An arginine projects from a short loop of the phage gp6-like head-tail connector protein of Staphylococcaceae, placing a positive charge beside a largely hydrophobic helical surface. This site was the target for a 94-residue minibinder and a series of its variants. Every structure and binding outcome below came from prediction, and none from measurement.

The target sequence was: MSVSLIEMKQYLLVDGTHQDNVIQSLIDASEAELQGSGVRKMTEGDELYPLYKLAIQILVSRRFEDRGQVEKANVNLDYLLSKLAMNRGEDSETIQQTE

The starting binder was: SKRRKEFKEVIKEAAKLRPRLNKKDPDLGSLFVFFVFLNALLVEEGIDDPKIFKIADKLQEKRIKQAEKLFGKNSSEYKEMVSIIKRNIEVRDQ

Computed backbone of the complex, before any changes:
């Protein structure tokens, strides 16, 4: 468990416990998303651990805002990175034209 | 936006290279992709802090040096990796 619920709530500036289950689910999903992209699980012993935690916090923050706010503020990059990171054992992708 | 599209393309290329890098070191491709991905996340979150960028770039340089030792400067793996990293940082620093 790379980012505790308490740390994440501090990052999100969330008070109280009524969103704890949602936030914990987003932490778990965000770490799984990173690992699905090929990033191995990191722990406090890893030199990169502070940046790994930041990445998870950013991913949770984006998903948390999407759930509680608006899709209009949602950046498509986050969703697309999630799709690409969810490698199905290969580098398959939805074909998009690049101009 | 155009910048998001550019990040998407760079990340996709990095993901394709990752398994080739991992053949010689299981963490090399993973950490390479992590930093490519991180640059996009920092920009999207509005975290354009030079200190964070400097740290991330320094750690990615360690990956470049690992790749040089394992594959050699003339390998396609090394050349592609350096090219992707250069583009990733160029898009980040726009």
């Amino acid at each position: 468990m790379s980012v505790s619920l308490i740390e994440m709530k501090q990052y999100l500036l969330v008070d109280g416990t009524h969103q704890d289950n949602v936030i914990q689910s987003l932490i778990d999903a965000s770490e799984a998303e990173l690992q699905g992209s090929g990033v191995r699980k990191m722990t406090e012993g890893d030199e990169l651990y502070p940046l790994y935690k930041l990445a998870i916090q950013i991913l949770v923050s984006r998903r948390f805002e999407d759930r509680g706010q608006v899709e209009k503020a949602n950046v498509n990059l986050d969703y697309l990175l999630s799709k690409l990171a969810m490698n199905r054992g290969e580098d398959s992708e939805t074909i998009q034209q690049t101009e | 936006s155009k910048r998001r599209k550019e990040f998407k393309e760079v990340i996709k290329e990095a993901a394709k290279l990752r398994p080739r890098l991992n053949k010689k070191d299981p963490d090399l491709g993973s950490l390479f992709v992590f930093f490519v991905f991180l640059n996009a996340l920092l920009v999207e979150e509005g975290i354009d802090d030079p200190k964070i960028f400097k740290i991330a770039d320094k750690l990615q340089e360690k990956r470049i040096k690992q790749a040089e030792k394992l594959f050699g400067k003339n390998s396609s793996e090394y050349k592609e990796m350096v090219s992707i990293i250069k583009r990733n940082i160029e898009v980040r620093d726009q």

In the starting model, the binder's second helix laid F34, F35, F37, L38 and L41 against the target's nonpolar side chains. Binder D27 paired with the loop arginine, R40, while binder S30 hydrogen-bonded to the target backbone at G38 and R40. Each candidate carried one substitution and was compared with the parent sequence, the best design up to that point.

Predicted engagement of the target by the F34->M candidate waned. The phenylalanine, midway along helix 2, had rested against target V39, L51 and Y52, and with methionine no reliable pose emerged. A flexible chain was presumably a poor replacement for a broad, rigid ring.

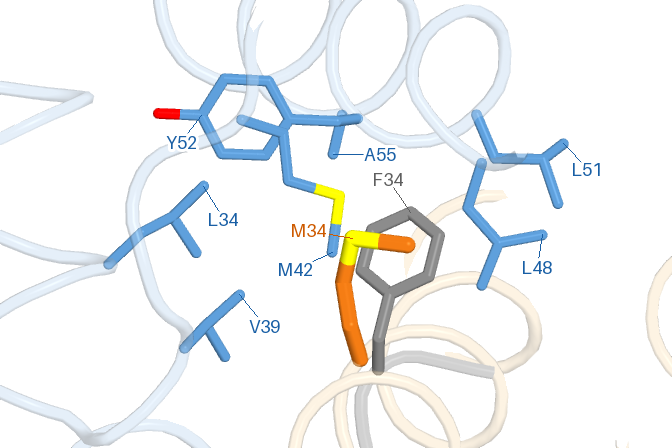
Binder F34->M, with the old side chain in gray, the new in orange, and target residues including V39, L51 and Y52 in blue. These views use one predicted model apiece and draw its polar contacts as dashes; the description keeps to bonds found in a majority of the models.

Where E45->F was made, the binder's predicted affinity slipped. The glutamate, at the end of helix 2, had lain against target I58. The candidate could not be placed with confidence, so the cause remained unclear, but a nonpolar neighbor was evidently no guarantee that a ring would fit.

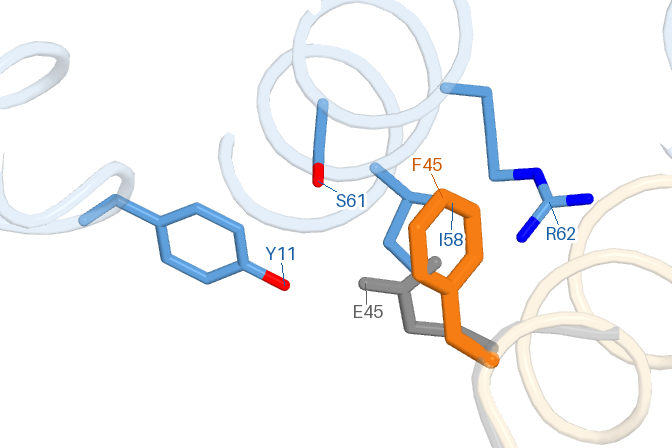
Binder E45->F laid onto the parent's pose, near target Y11, I58, S61 and R62.

With F35->Y, the verdict was that the candidate should bind far better, according to the model, and it became the parent sequence. This helix 2 phenylalanine had touched target L48 and L51, whereas tyrosine held no steady contact. The pose shifted: binder E45 gained a salt bridge to target R62, binder K62 settled against target E47, and binder L41 left target L59. The added hydroxyl may have acted indirectly, by favoring a different seating of the binder.

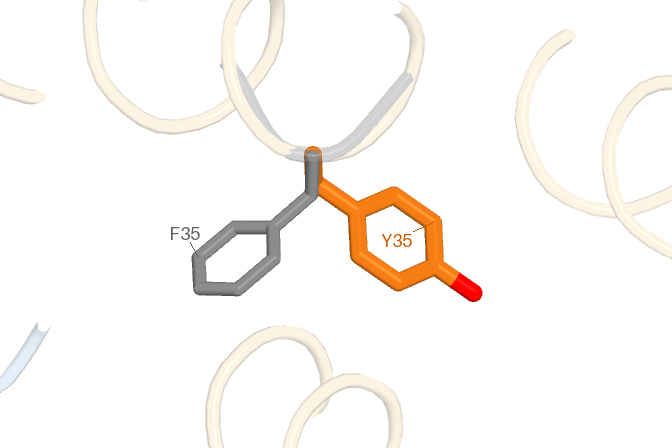
Binder F35->Y, with the old binder laid onto the new pose and no target residue close enough to draw.

Consider D27->E, which worsened predicted binding. Both acids, early in helix 2, lay against target R40 and formed a salt bridge with it. With the longer one, however, the pose moved. Binder R18 traded target G38 for the backbone of S37, binder I52 met target L54, and binder E44 lost a salt bridge to target R62. Keeping the charge pair with an extra methylene probably required a less favorable placement.

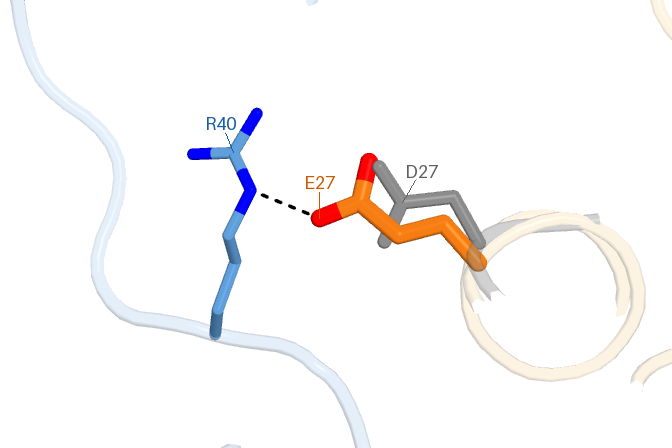
Binder D27->E beside target R40, with the old binder laid onto the new pose.

Modelled engagement by the I47->E candidate waned sharply. From the loop after helix 2, isoleucine had reached target I58 and L77, and glutamate kept neither contact. A carboxylate is costly to strip of water, and these hydrocarbon side chains likely offered nothing in return.

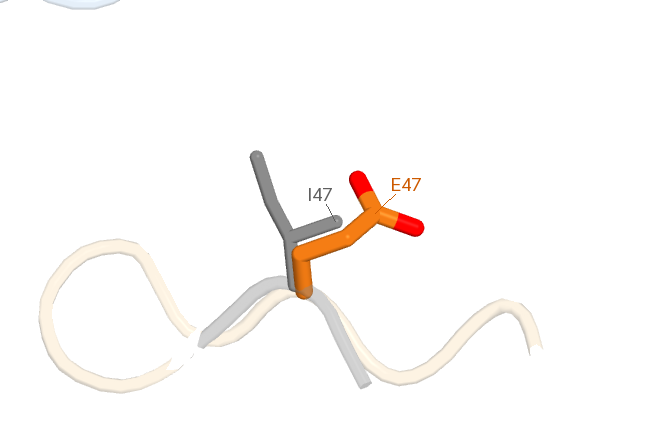
Binder I47->E, with the old binder laid onto the new pose and no target residue near enough to show.

Where L38->V was made, computed affinity slipped. Leucine had extended from helix 2 to target L51, while valine found no lasting partner, and binder K62 no longer nestled against target E47. Valine was probably too short to span the gap, and its branched beta carbon is also less suited to a helix.

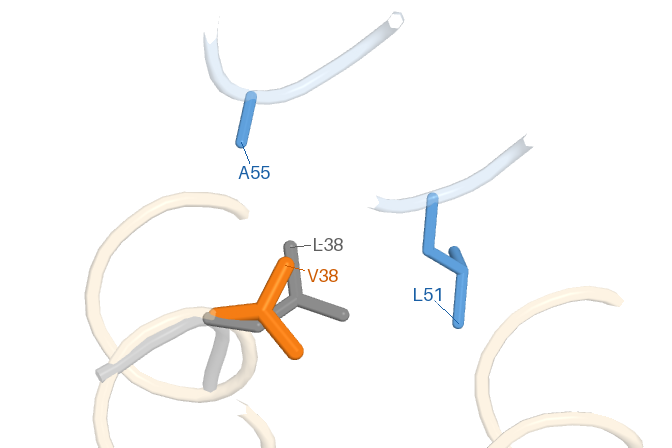
Binder L38->V near target L51 and A55.

As for R18->S, the candidate was predicted to bind about as well as the parent sequence, and it was not carried forward. The helix 1 arginine had leaned on target G38, and serine made no steady contact. In the shifted pose, binder V33 met target V39 and binder K62 lost its packing against target E47. The arginine's contact seemed either minor or readily compensated.

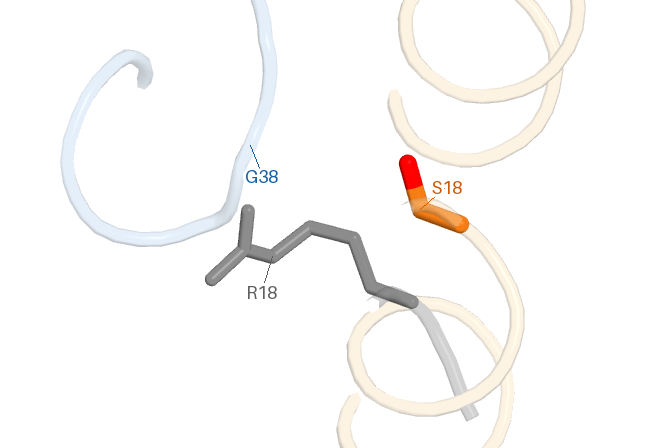
Binder R18->S near target G38.

Consider E45->N, which weakened binding in the model. Asparagine still touched target I58 and lay against R62, but a neutral amide could not keep the glutamate's salt bridge to that arginine. A new contact between binder F34 and target L48 did not make up the difference. Taken with the phenylalanine result, this suggested that an acid suited the end of helix 2.

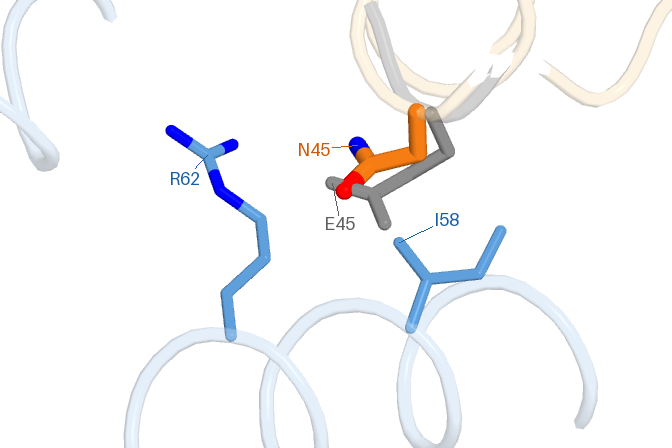
Binder E45->N beside target I58 and R62, with the old binder laid onto the new pose.

Predicted engagement by the A56->V candidate fell steeply. This helix 3 alanine had only grazed target L51, yet valine left the complex without a dependable pose. Two more methyl groups may have crowded the interface or the binder's own helices, since a light contact need not mean spare room.

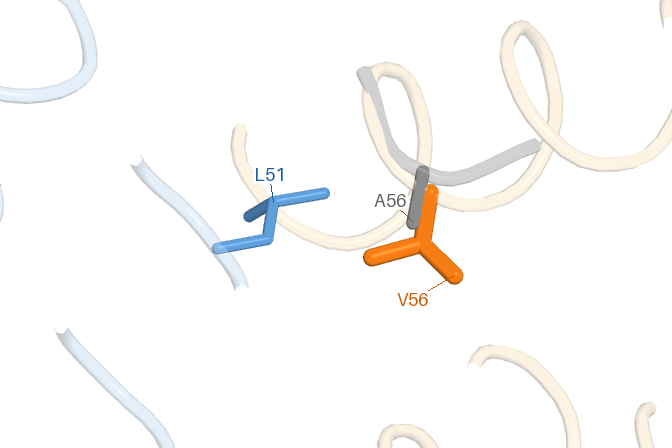
Binder A56->V laid onto the parent's pose, near target L51.

Where D49->S was made, expected affinity dropped a long way. The aspartate, in the loop before helix 3, had merely brushed target L81, and serine had no steady partner. The pose shifted, with binder F34 reaching target L48 and binder K62 losing its packing on target E47. These contacts did not explain so large a loss, though aspartates often stabilize turns and helix starts.

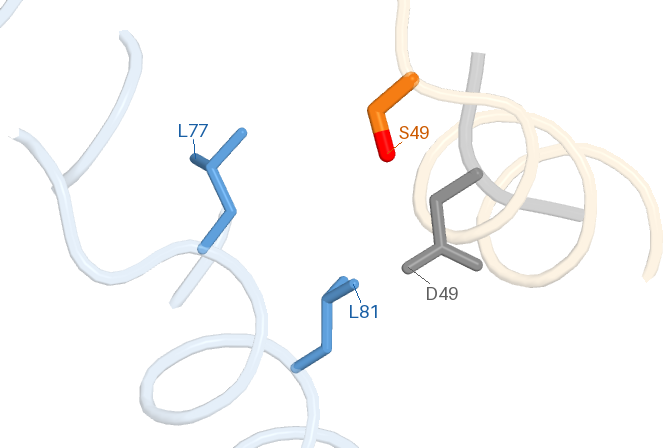
Binder D49->S near target L77 and L81.

For D27->Y, the prediction was far worse binding. Tyrosine still lay against target R40, but the salt bridge was gone and the pose moved. Alongside the milder setback with glutamate, this implied that both charge and length mattered at this position, with charge the more important.

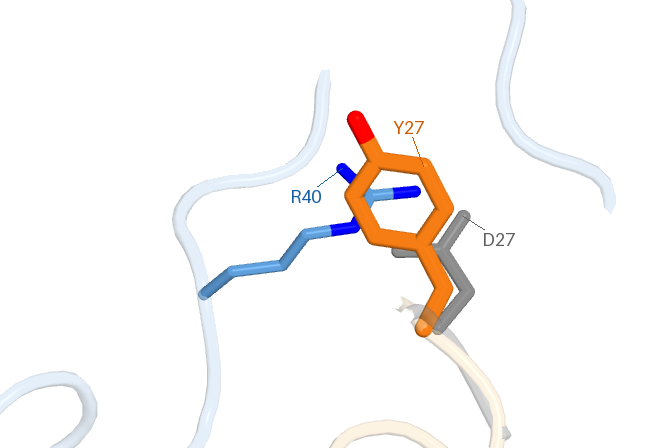
Binder D27->Y beside target R40, with the old binder laid onto the new pose.

Consider K62->M, which greatly worsened computed binding. The helix 3 lysine had both rested on target E47 and formed a salt bridge with it, whereas methionine scarcely reached it. The binder shifted, and its F34 picked up target L48. Because methionine offers a similar unbranched chain without the charge, the lost ion pair was the likely cause.

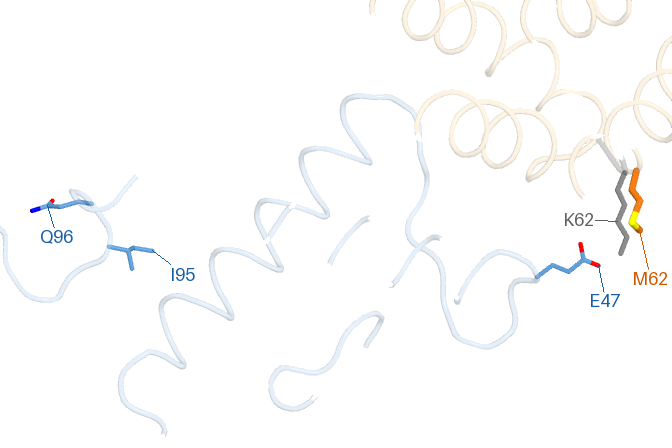
Binder K62->M near target E47, I95 and Q96.

Predicted engagement by the A15->Q candidate intensified. Alanine, on helix 1, had made no steady contact, while glutamine hydrogen-bonded to the backbone of target S37. Its length and amide tip apparently supplied a new attachment without disturbing the others. The substitution joined F35->Y in the parent sequence.

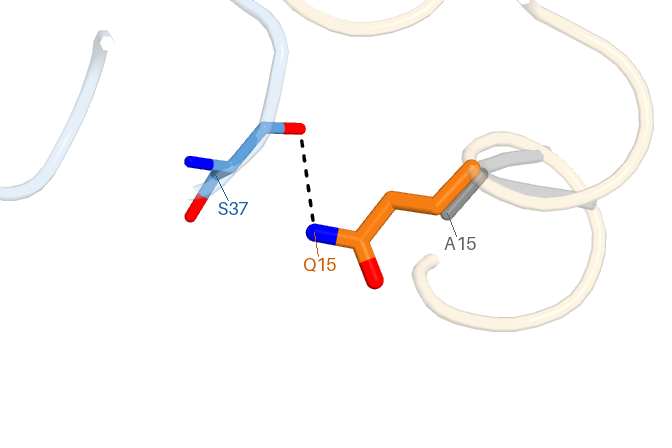
Binder A15->Q beside target S37.

Where F34->L was made, modelled affinity slipped. In the parent, the ring touched target V39, M42, L51, Y52 and A55. Leucine gave up L51 and A55 and met L48 instead. Binder V33, L38 and L59 gained target V39, A55 and L51, respectively, while binder F37 and K62 lost their packing on target L59 and E47. As with methionine, hydrophobicity alone seemed unable to replace the ring's shape.

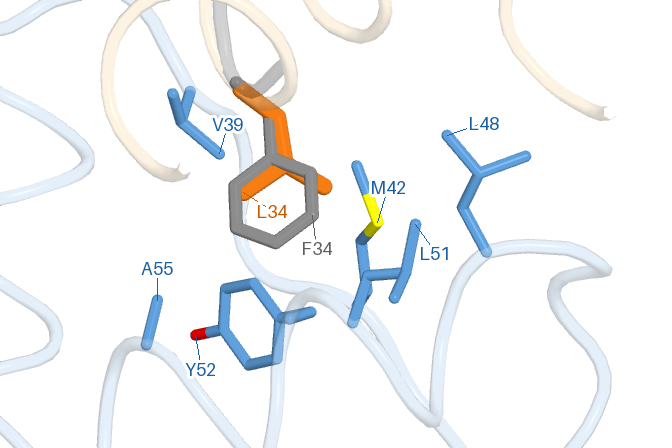
Binder F34->L among target V39, M42, L48, L51, Y52 and A55, with the old binder laid onto the new pose.

As for F34->G, the candidate was predicted to bind far worse. Glycine removed the side chain that had spanned the target's loop and neighboring helix, and no credible pose remained. An unfilled pocket and a more flexible helix 2 could both explain why it fared worse than the aliphatic replacements.

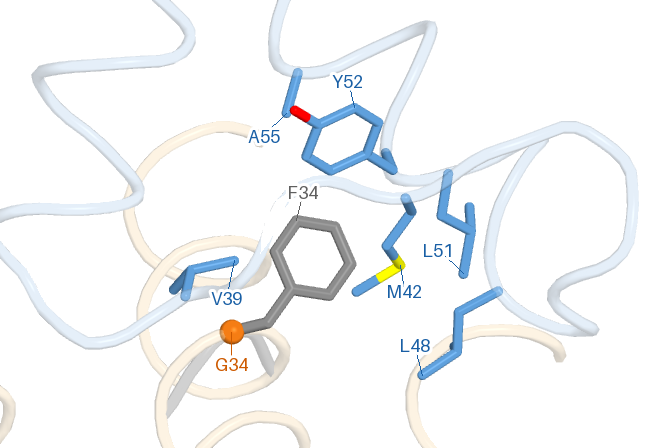
Binder F34->G laid onto the parent's pose, among target V39, M42, L48, L51, Y52 and A55.

Consider L31->D, which improved predicted binding and was kept. Leucine, a turn along helix 2 from D27, had touched target M42 and L48. Aspartate retained L48 and added a salt bridge to target R40. As the pose shifted, binder K8, S30 and F37 came against target Y79, R40 and S37, respectively. Binder F37 left target L34 and L59, and binder E44 lost its bridge to target R62. A second acid beside the arginine, with the reseating that accompanied it, apparently outweighed those losses.

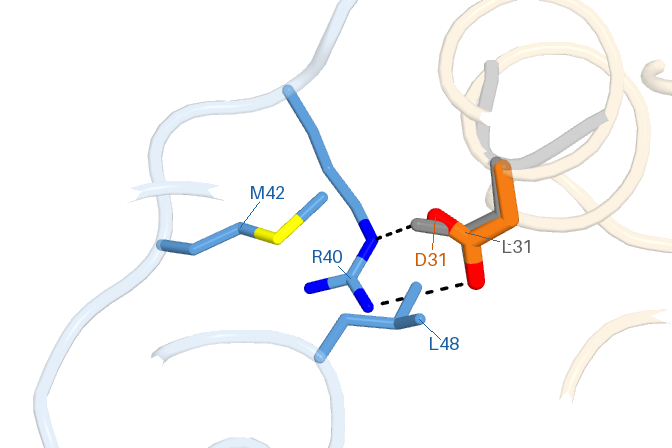
Binder L31->D near target R40, M42 and L48, with the old binder laid onto the new pose.

The best design combined F35->Y, A15->Q and L31->D. It ranked far above the start in predicted binding, and its interface was modelled with confidence.

Its sequence was: SKRRKEFKEVIKEAQKLRPRLNKKDPDLGSDFVFYVFLNALLVEEGIDDPKIFKIADKLQEKRIKQAEKLFGKNSSEYKEMVSIIKRNIEVRDQ

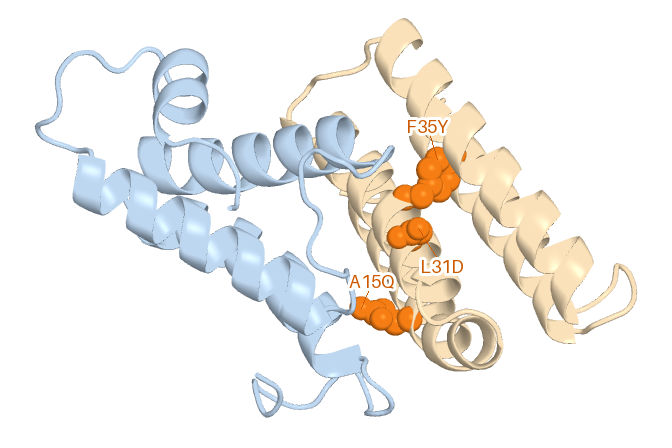
The whole final complex, with the target in pale blue, the binder in pale orange, and side chains that differ from the start as orange spheres.

The predictions favored a hydrophobic center bordered by matched charges. At the center, binder F34 spanned target V39, M42, L51, Y52 and A55, supported by binder L38 on target L51 and binder I47 on target I58. Around it, they favored aspartates at binder positions 27 and 31 for target R40, glutamate at 45 for target R62, lysine at 62 for target E47, and glutamine at 15 for the backbone of target S37. Binder Y35, D49 and A56 were preferred despite little direct contact, while R18 tolerated serine. The changes to avoid, by these predictions, were shrinking the binder's side chains at 34 or 38, putting an acid at 47, enlarging 56, lengthening the acid at 27, and removing the charge at 27, 45, 49 or 62.